Interviewer: The target is a DUF4913 domain-containing protein from Nocardia: MTAPAAPKPHFRSVGAFVERWLLPTLAGKRAAAGGGSGRVWCPEWWRHPQVAVRLTALWLTWEAARASGTADAMSTWWLHHADPHLRVLCDADNGPMYRCTTRHHDLPPYPSEPVPPGWFDDE

The starting antibody Fv, with heavy chain (HC) and light chain (LC) each numbered sequentially, is: VH: EVQLQQSGAEIVRSGASVKLSCAASGFIFALSEMHWVKQRPEQGLEWIGWIRIYIGMIAYAPKFQGKATMTADTSSNTAYLQLSRLTSEDTAVYFCNGNILDAVIQLERYWGQGTTLTVSS VL: DVLMTQTPLSLPVSLGDQASISCRSSQSLLHSDGNNYLEWYLQKPGQSPKLLIYKASNRYSGVPDRFSGSGSGTDFTLKISRVEAEDLGVYYCFQDLENPNTFGGGTKLEIK

Folding the sequences together gives this model.
């Protein structure tokens, strides 16, 4: 017998997942403007490339956990995917959204010099 | 710039297998869903299946279950379509189509140029 | 499988005419999120398909505003307000709600 096709995603985009499920599910202390303890979340989070990419990965692993049918899948998702990503993303000191206590602020990319020819790959 | 570059035309004997490729650039391949579409000469479009790269989840149209095998190589950012036990019914143009999932506001859909497969007797 | 029925199969027009293409699905394409997962594509001879409309009524980036999509549930329409030479080709509707994804049979837009 052939294996059943994987299901269509419950949330049809990372945006729907974040807005309709993730953010309403999260709660916690928020950092005030000017710093302090707590989490930070940019209201235009999608404008941060790292945030967008990590939340997309988080959404896709959530969809896989939902579809798996194993009893511990969602607990595993929180412990192995959600908590580590959110710890980085919401970090008020060093996270990609650390400046965005009230509104969006862009961050410049890290600098890099051109890698010398042949340094890593002889092709 | 986003590109999906498909492999060149193939002429393959009936009964053999073939592996078509779709090389991606300009986006995060791992965070995409790749679709394959068949179009026989002078015919409409037929959906073969999708592969969600990051998790490796797959859905095939029932007609292509056992005929088509979709795979992906994240080290080369390339999706593959393998077709087995070829017959004249498999003579067609095959398109890849990428749904780039890391775009949070807008659907991003890109099509490769198509690969012509001719199955000879 | 969701059957997608397009009418007409061929639509001869004069440049500047309005064109209207119908697509009917064998079951509703309305998702619980309120969207209809129905897309419209144009395929010109020798080219790959190009997306025109997604979620029944939203124009894809770069698509001229003379293209509009409407409908909900099982009945959908693509309209072209003033046909131009670049609009000629075969139009396909496509559903992305249920596996397997399915295309309509196509509508050829051609000059009278």
């Amino acid at each position: 017998m052939t294996a059943p096709a994987a299901p269509k995603p419950h949330f049809r985009s990372v945006g729907a997942f974040v807005e309709r499920w993730l953010l309403p599910t999260l709660a916690g202390k928020r950092a005030a403007a000017g710093g302090g303890s707590g989490r930070v979340w940019c209201p235009e989070w999608w404008r941060h490339p790292q945030v967008a990419v990590r939340l997309t990965a988080l959404w896709l692993t959530w969809e896989a956990a939902r579809a798996s049918g194993t009893a511990d899948a969602m607990s595993t998702w929180w412990l192995h995917h959600a908590d580590p990503h959110l710890r980085v993303l919401c970090d008020a000191d060093n996270g990609p959204m650390y400046r965005c206590t009230t509104r969006h602020h862009d961050l410049p990319p890290y600098p890099s010099e051109p890698v010398p020819p042949g340094w890593f790959d002889d092709e | 710039e986003v590109q999906l570059q498909q492999s060149g035309a193939e002429i393959v004997r009936s009964g053999a297998s073939v592996k078509l490729s779709c090389a991606a650039s300009g986006f995060i391949f791992a965070l995409s869903e790749m679709h394959w579409v068949k179009q026989r000469p002078e015919q409409g479009l037929e959906w073969i299946g999708w592969i969600r790269i990051y998790i490796g989840m797959i859905a095939y149209a029932p007609k292509f279950q056992g005929k088509a095998t979709m795979t992906a190589d994240t080290s080369s950012n390339t999706a593959y379509l393998q077709l087995s036990r070829l017959t004249s019914e498999d003579t067609a143009v095959y398109f890849c189509n990428g749904n780039i999932l890391d775009a949070v506001i807008q659907l991003e859909r890109y099509w490769g140029q198509g690969t012509t497969l001719t199955v000879s007797s | 499988d969701v059957l997608m029925t397009q009418t007409p199969l061929s639509l001869p027009v004069s440049l500047g005419d309005q064109a209207s293409i119908s697509c009917r699905s064998s079951q509703s394409l309305l998702h619980s999120d309120g969207n209809n997962y129905l897309e419209w594509y144009l395929q010109k001879p020798g080219q790959s398909p190009k997306l025109l409309i997604y979620k029944a009524s939203n124009r894809y980036s770069g698509v001229p505003d003379r293209f509009s999509g409407s409908g909900s549930g099982t009945d959908f329409t693509l309209k072209i307000s003033r046909v131009e030479a670049e609009d000629l080709g075969v139009y396909y509707c496509f559903q992305d709600l249920e596996n397997p994804n399915t295309f309509g049979g196509g509508t050829k837009l051609e000059i009278k």

Designer: All structures and binding changes here are computed predictions, not observations.

Interviewer: What does LC L97F + N101L do in the first trial?

Designer: It ranks far worse, so the starting sequence remains the working design. In CDR-L3, Leu97 only grazes target Lys8 and Arg12, while Asn101 hydrogen-bonds to Lys8. Leucine cannot make that bond, which may matter, but the variant has no reliable pose to inspect.

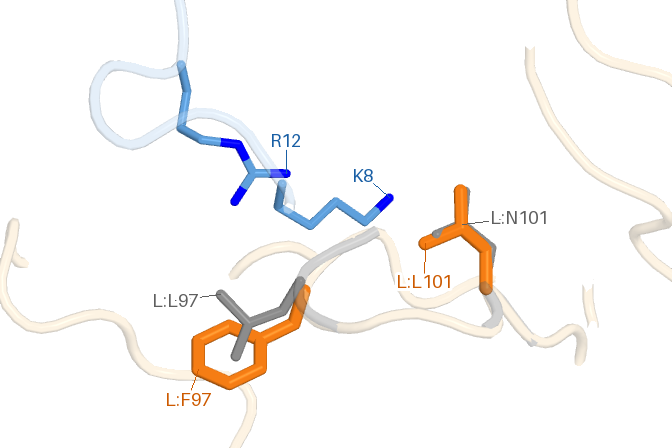
LC L97F + N101L laid onto the earlier pose near target Lys8 and Arg12, with old side chains gray, new ones orange and target residues blue. The close-ups each come from a single predicted structure, whose polar contacts are dashed; the text follows the consensus of the predictions, so the two can differ.

Interviewer: And HC W50F + D102Y?

Designer: The modelled interface improves, and both swaps join the working design. In CDR-H3, Asp102 hardly reaches target Thr56, whereas tyrosine rests against Val53 and Thr56, a helical patch that plausibly suits a neutral side chain. In CDR-H2, Phe50 gives up tryptophan's contact with target Ala6. Other contacts change too, and this trial cannot divide the credit.

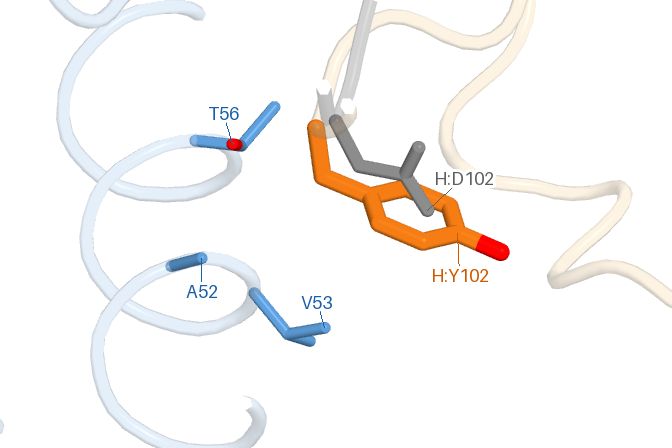
HC D102Y beside target Ala52, Val53 and Thr56.

Interviewer: What about LC N99Y?

Designer: The predicted effect is negative, so Asn99 stays. Its amide hydrogen-bonds to the target's Ala6 backbone and to Lys8. Tyrosine still leans on Lys8 but makes neither bond, suggesting that this loop needs a small, well-placed polar group.

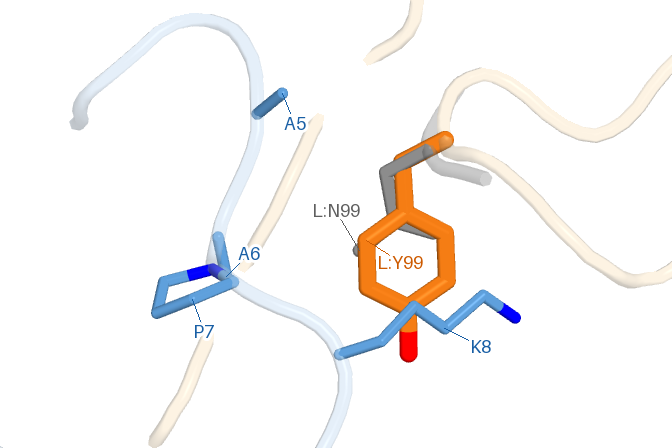
LC N99Y with target Ala5, Ala6, Pro7 and Lys8.

Interviewer: How does HC A59I + LC E98N fare?

Designer: It ranks worse and is dropped. HC Ala59 touches target Ala5, while the bulkier isoleucine meets Ala6 instead. LC position 98 only brushes target Lys8 either way, but loses a negative charge near it. Either swap could be responsible.

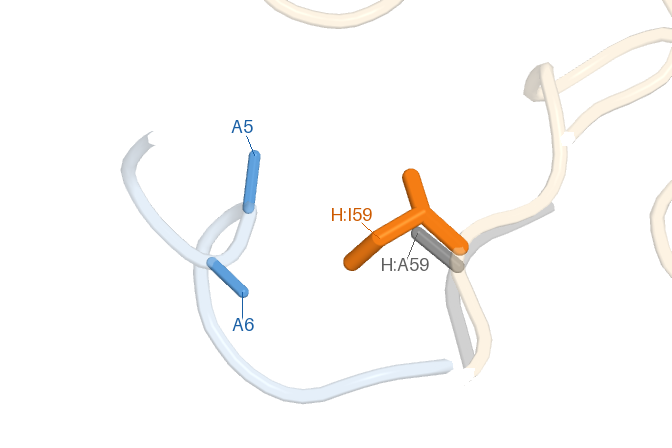
HC A59I next to target Ala5 and Ala6.

Interviewer: Does HC Y54F change anything?

Designer: It is predicted to be harmless, with no gain, so Tyr54 stays. Both rings cover target Ala57, Leu60 and Thr61 from CDR-H2, which suggests the hydroxyl contributes little.

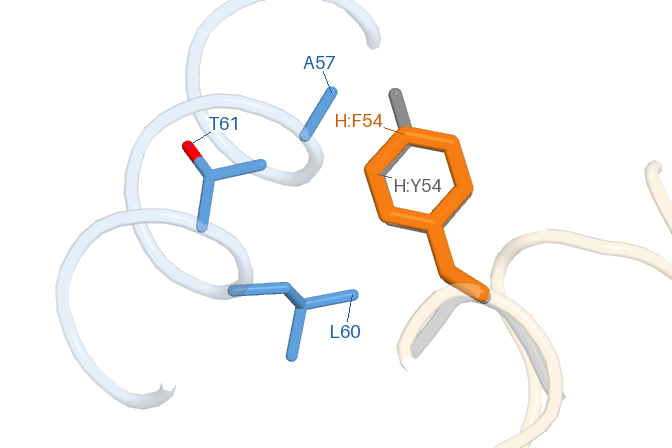
HC Y54F against target Ala57, Leu60 and Thr61.

Interviewer: And HC Y54W at the same position?

Designer: That is expected to reduce affinity, and is set aside. Tryptophan keeps target Thr61 but loses Ala57 and Leu60. A single six-membered ring seems to fit this helix face better than the larger indole.

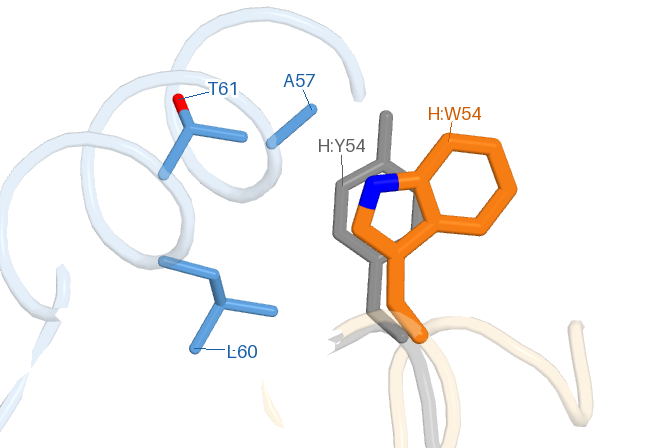
HC Y54W with target Ala57, Leu60 and Thr61.

Interviewer: What happens with HC M57W?

Designer: It is expected to enhance affinity and enters the working design. Met57, in CDR-H2, touches only target Ala6. Tryptophan also reaches Pro7 and Pro9 in the loop and Glu63 and Ala67 on the helix, and HC Ile58 gains a backbone hydrogen bond with Ala6. The broad ring probably helps by bridging loop and helix.

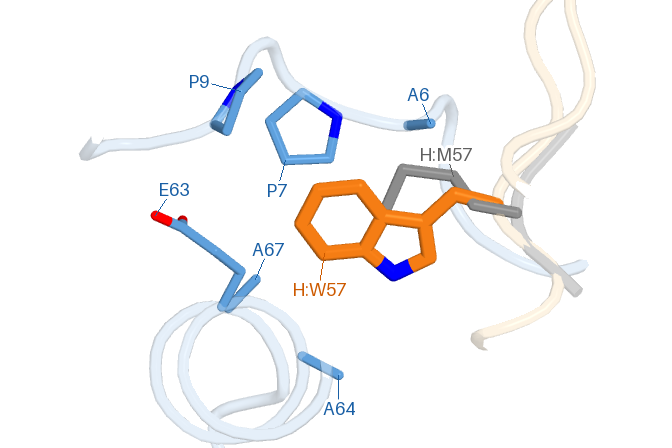
HC M57W among target Ala6, Pro7, Pro9, Glu63, Ala64 and Ala67.

Interviewer: What about HC R52I, also in CDR-H2?

Designer: The predicted effect is positive, and we keep it. Both side chains lie against target Pro9 and Leu60, so isoleucine may simply offer these nonpolar partners a surface without a charge. Nearby, HC Trp57 trades target Ala6 for contact with Lys8 and a hydrogen bond to the Pro7 backbone, while HC Ile58 loses its backbone bond.

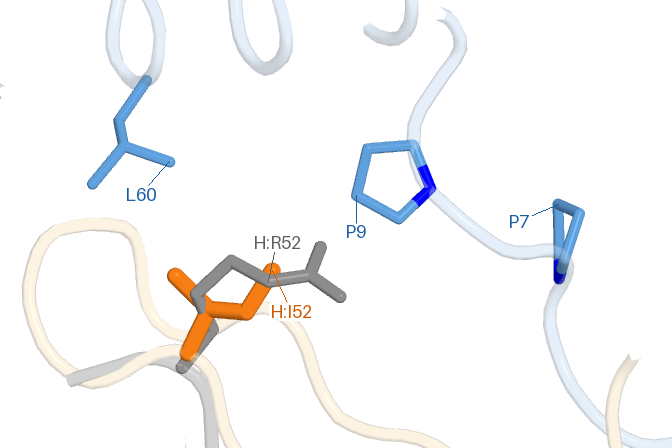
HC R52I near target Pro7, Pro9 and Leu60.

Interviewer: How does HC F50P + LC D96A come out?

Designer: The modelled interface deteriorates, so neither is kept. LC Asp96 forms salt bridges with target Lys8 and Arg12, whereas alanine retains only the backbone hydrogen bond to Arg12. The pose shifts, and HC contacts with target Val53, Ala57 and Leu60 are lost. The missing charge is a plausible cause, but although HC Phe50 scarcely meets the target, proline there could distort CDR-H2.

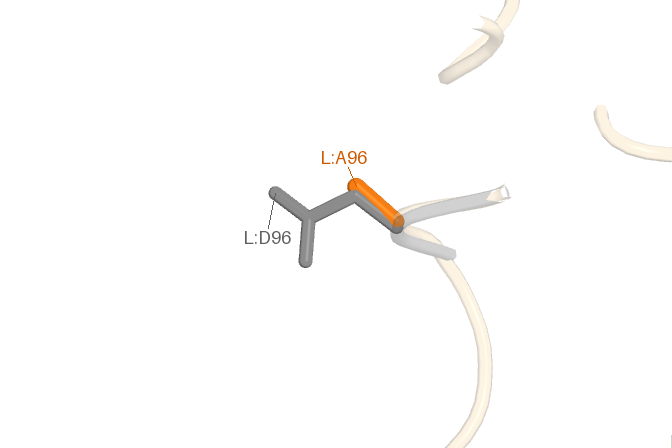
LC D96A with the old binder laid onto the new pose, and no target residue close enough to draw.

Interviewer: What if we reverse two earlier swaps with HC I52R + Y102D?

Designer: The pair is predicted to be harmful, so Ile52 and Tyr102 remain. Arginine touches target Leu60 but not Pro9, aspartate lets go of Val53 and Thr56, and HC Trp57 loses its bond to Pro7. That fits a preference for neutral residues here, without separating the two effects.

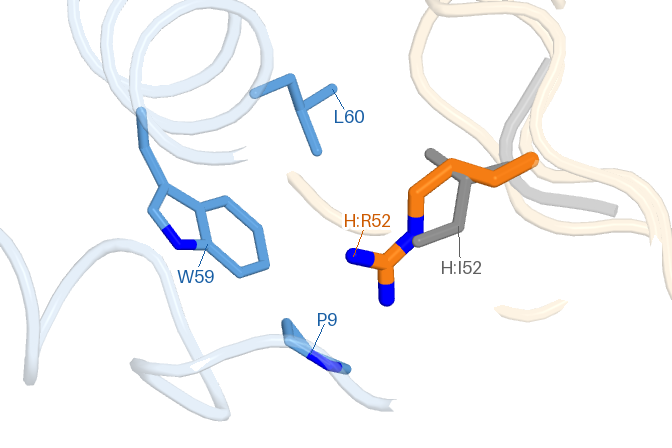
HC I52R beside target Pro9, Trp59 and Leu60.

Interviewer: And HC S32T + LC L97F?

Designer: It ranks about level, and the working design is unchanged. Neither residue at HC position 32 has a lasting target contact, and LC Phe97 skims target Lys8 and Arg12 as leucine does. Its tolerance here points toward LC N101L in the first trial, though the background differs.

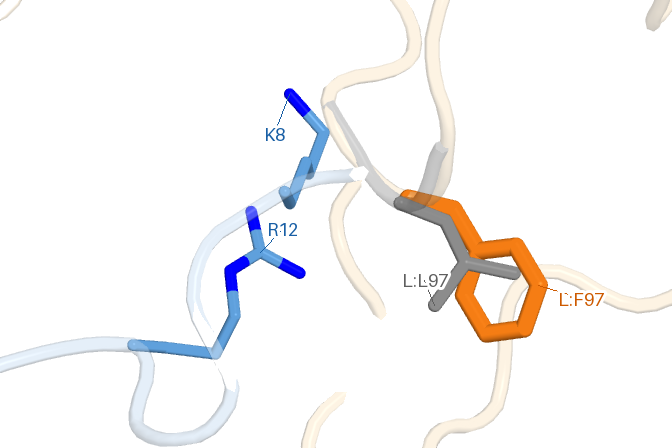
LC L97F near target Lys8 and Arg12.

Interviewer: What does HC I58F do?

Designer: The predicted effect is neutral, so Ile58 stays. Isoleucine is just within reach of target Ala6, while Phe58 makes a backbone-to-backbone hydrogen bond with it, which needs no particular side chain. HC Trp57 meanwhile loses its bond to target Pro7, so the changes may cancel.

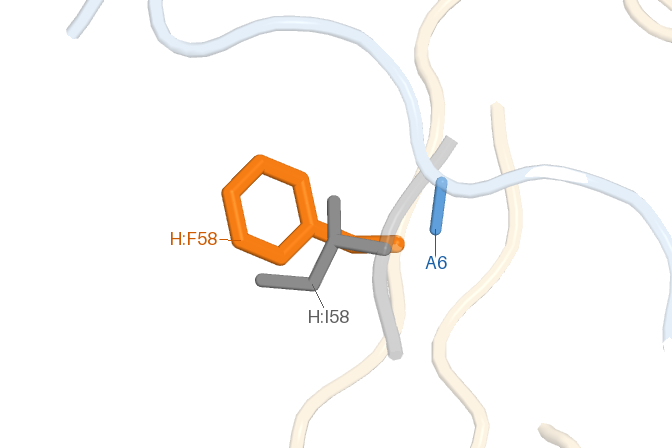
HC I58F next to target Ala6.

Interviewer: How about HC L101Y in CDR-H3?

Designer: It ranks much the same and isn't adopted. Leucine already sits against target Trp59 and Leu60. Tyrosine adds Thr56, but HC Ile52 loses Leu60 and the HC Trp57 contacts rearrange. The extra bulk appears to redistribute packing without improving it.

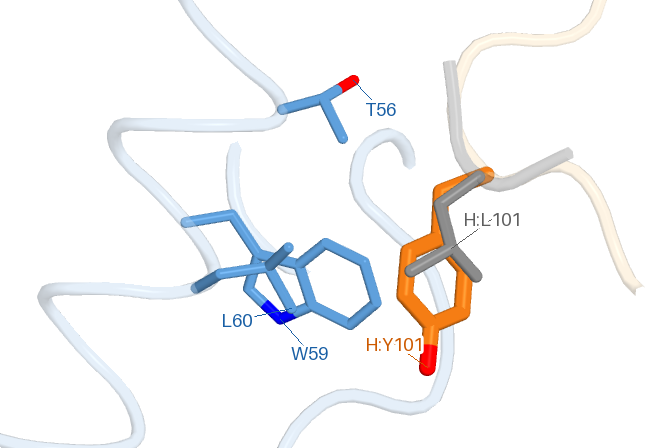
HC L101Y against target Thr56, Trp59 and Leu60.

Interviewer: And HC I105P, further along that loop?

Designer: It is predicted to be harmless but no help, so we retain Ile105. Proline settles against target Trp46, which isoleucine only grazes, and HC Val104 gains target Val14. The contacts don't explain why this brings no benefit.

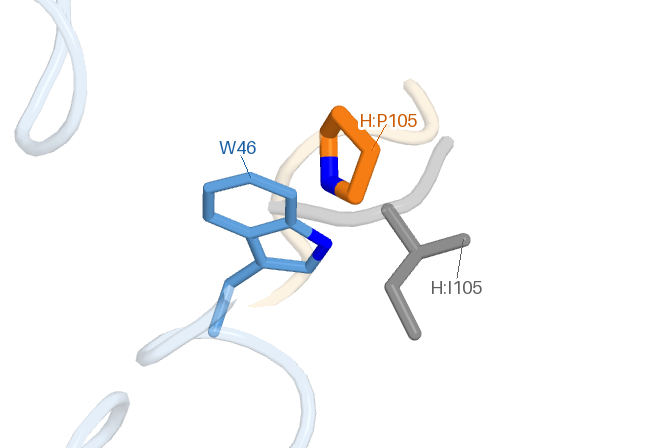
HC I105P beside target Trp46.

Interviewer: What comes of HC Y102Q?

Designer: Affinity is expected to hold steady, and Tyr102 stays. Glutamine covers target Val53 and Thr56 too, so an aromatic ring seems unnecessary. Reach and neutrality, both of which aspartate lacks, may be what count.

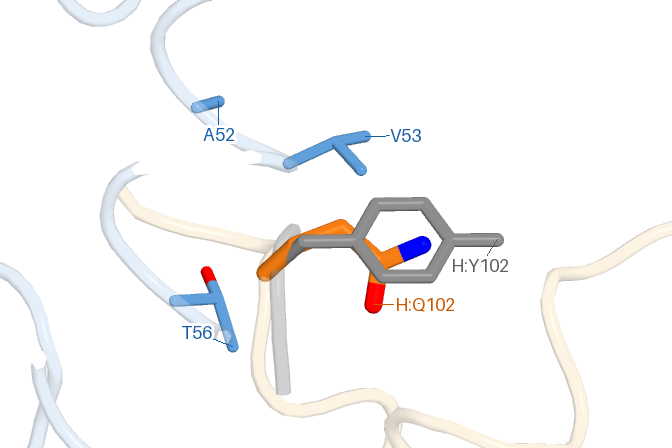
HC Y102Q with target Ala52, Val53 and Thr56.

Interviewer: And LC L97F + N101D?

Designer: The ranking hardly moves, so neither is carried forward. Phe97 makes a backbone hydrogen bond to target Arg12. Asp101 turns asparagine's hydrogen bond with target Lys8 into a salt bridge, but LC Asp96 loses its own bridge to that lysine, so the acids seem to trade roles. The contrast with LC L97F + N101L suggests position 101 should stay polar.

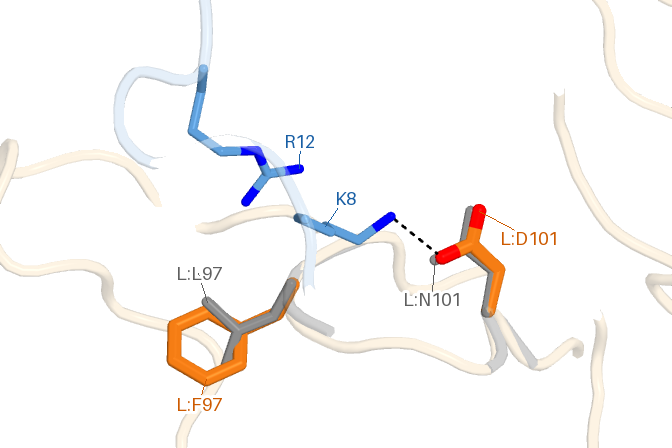
LC L97F + N101D near target Lys8 and Arg12.

Interviewer: Which design is best overall?

Designer: The one carrying HC W50F + R52I + M57W + D102Y. It ranks far better than the start, with a confidently predicted interface: VH: EVQLQQSGAEIVRSGASVKLSCAASGFIFALSEMHWVKQRPEQGLEWIGFIIIYIGWIAYAPKFQGKATMTADTSSNTAYLQLSRLTSEDTAVYFCNGNILYAVIQLERYWGQGTTLTVSS VL: DVLMTQTPLSLPVSLGDQASISCRSSQSLLHSDGNNYLEWYLQKPGQSPKLLIYKASNRYSGVPDRFSGSGSGTDFTLKISRVEAEDLGVYYCFQDLENPNTFGGGTKLEIK

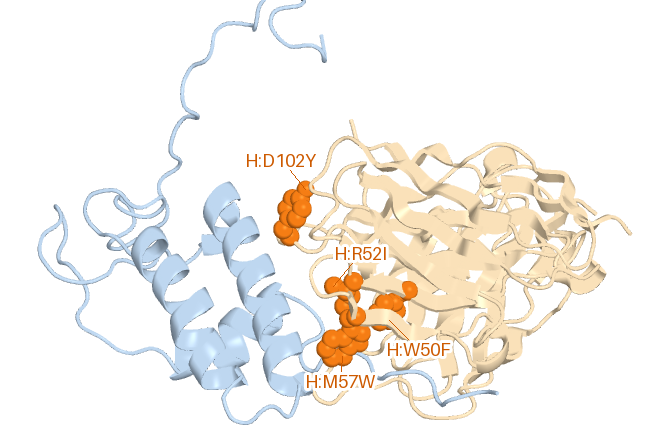
The final complex, with the target pale blue, the binder pale orange and side chains that differ from the start as orange spheres.

Interviewer: What does this target want from a binder?

Designer: The predictions favor mostly nonpolar packing on the target helix from Val53 to Ala67. That means tyrosine or phenylalanine at HC 54, isoleucine at HC 52, leucine or tyrosine at HC 101, and a neutral residue with reach, such as tyrosine or glutamine, at HC 102. Tryptophan at HC 57 links that helix to the target's N-terminal loop.

Around that loop's Lys8 and Arg12, they favor polar partners: aspartate at LC 96, asparagine at LC 99, and asparagine or aspartate at LC 101. They disfavor tryptophan at HC 54, arginine at HC 52 and tyrosine at LC 99. Stripping polarity from LC 96 or LC 101 also looks risky, though that evidence comes only from paired swaps.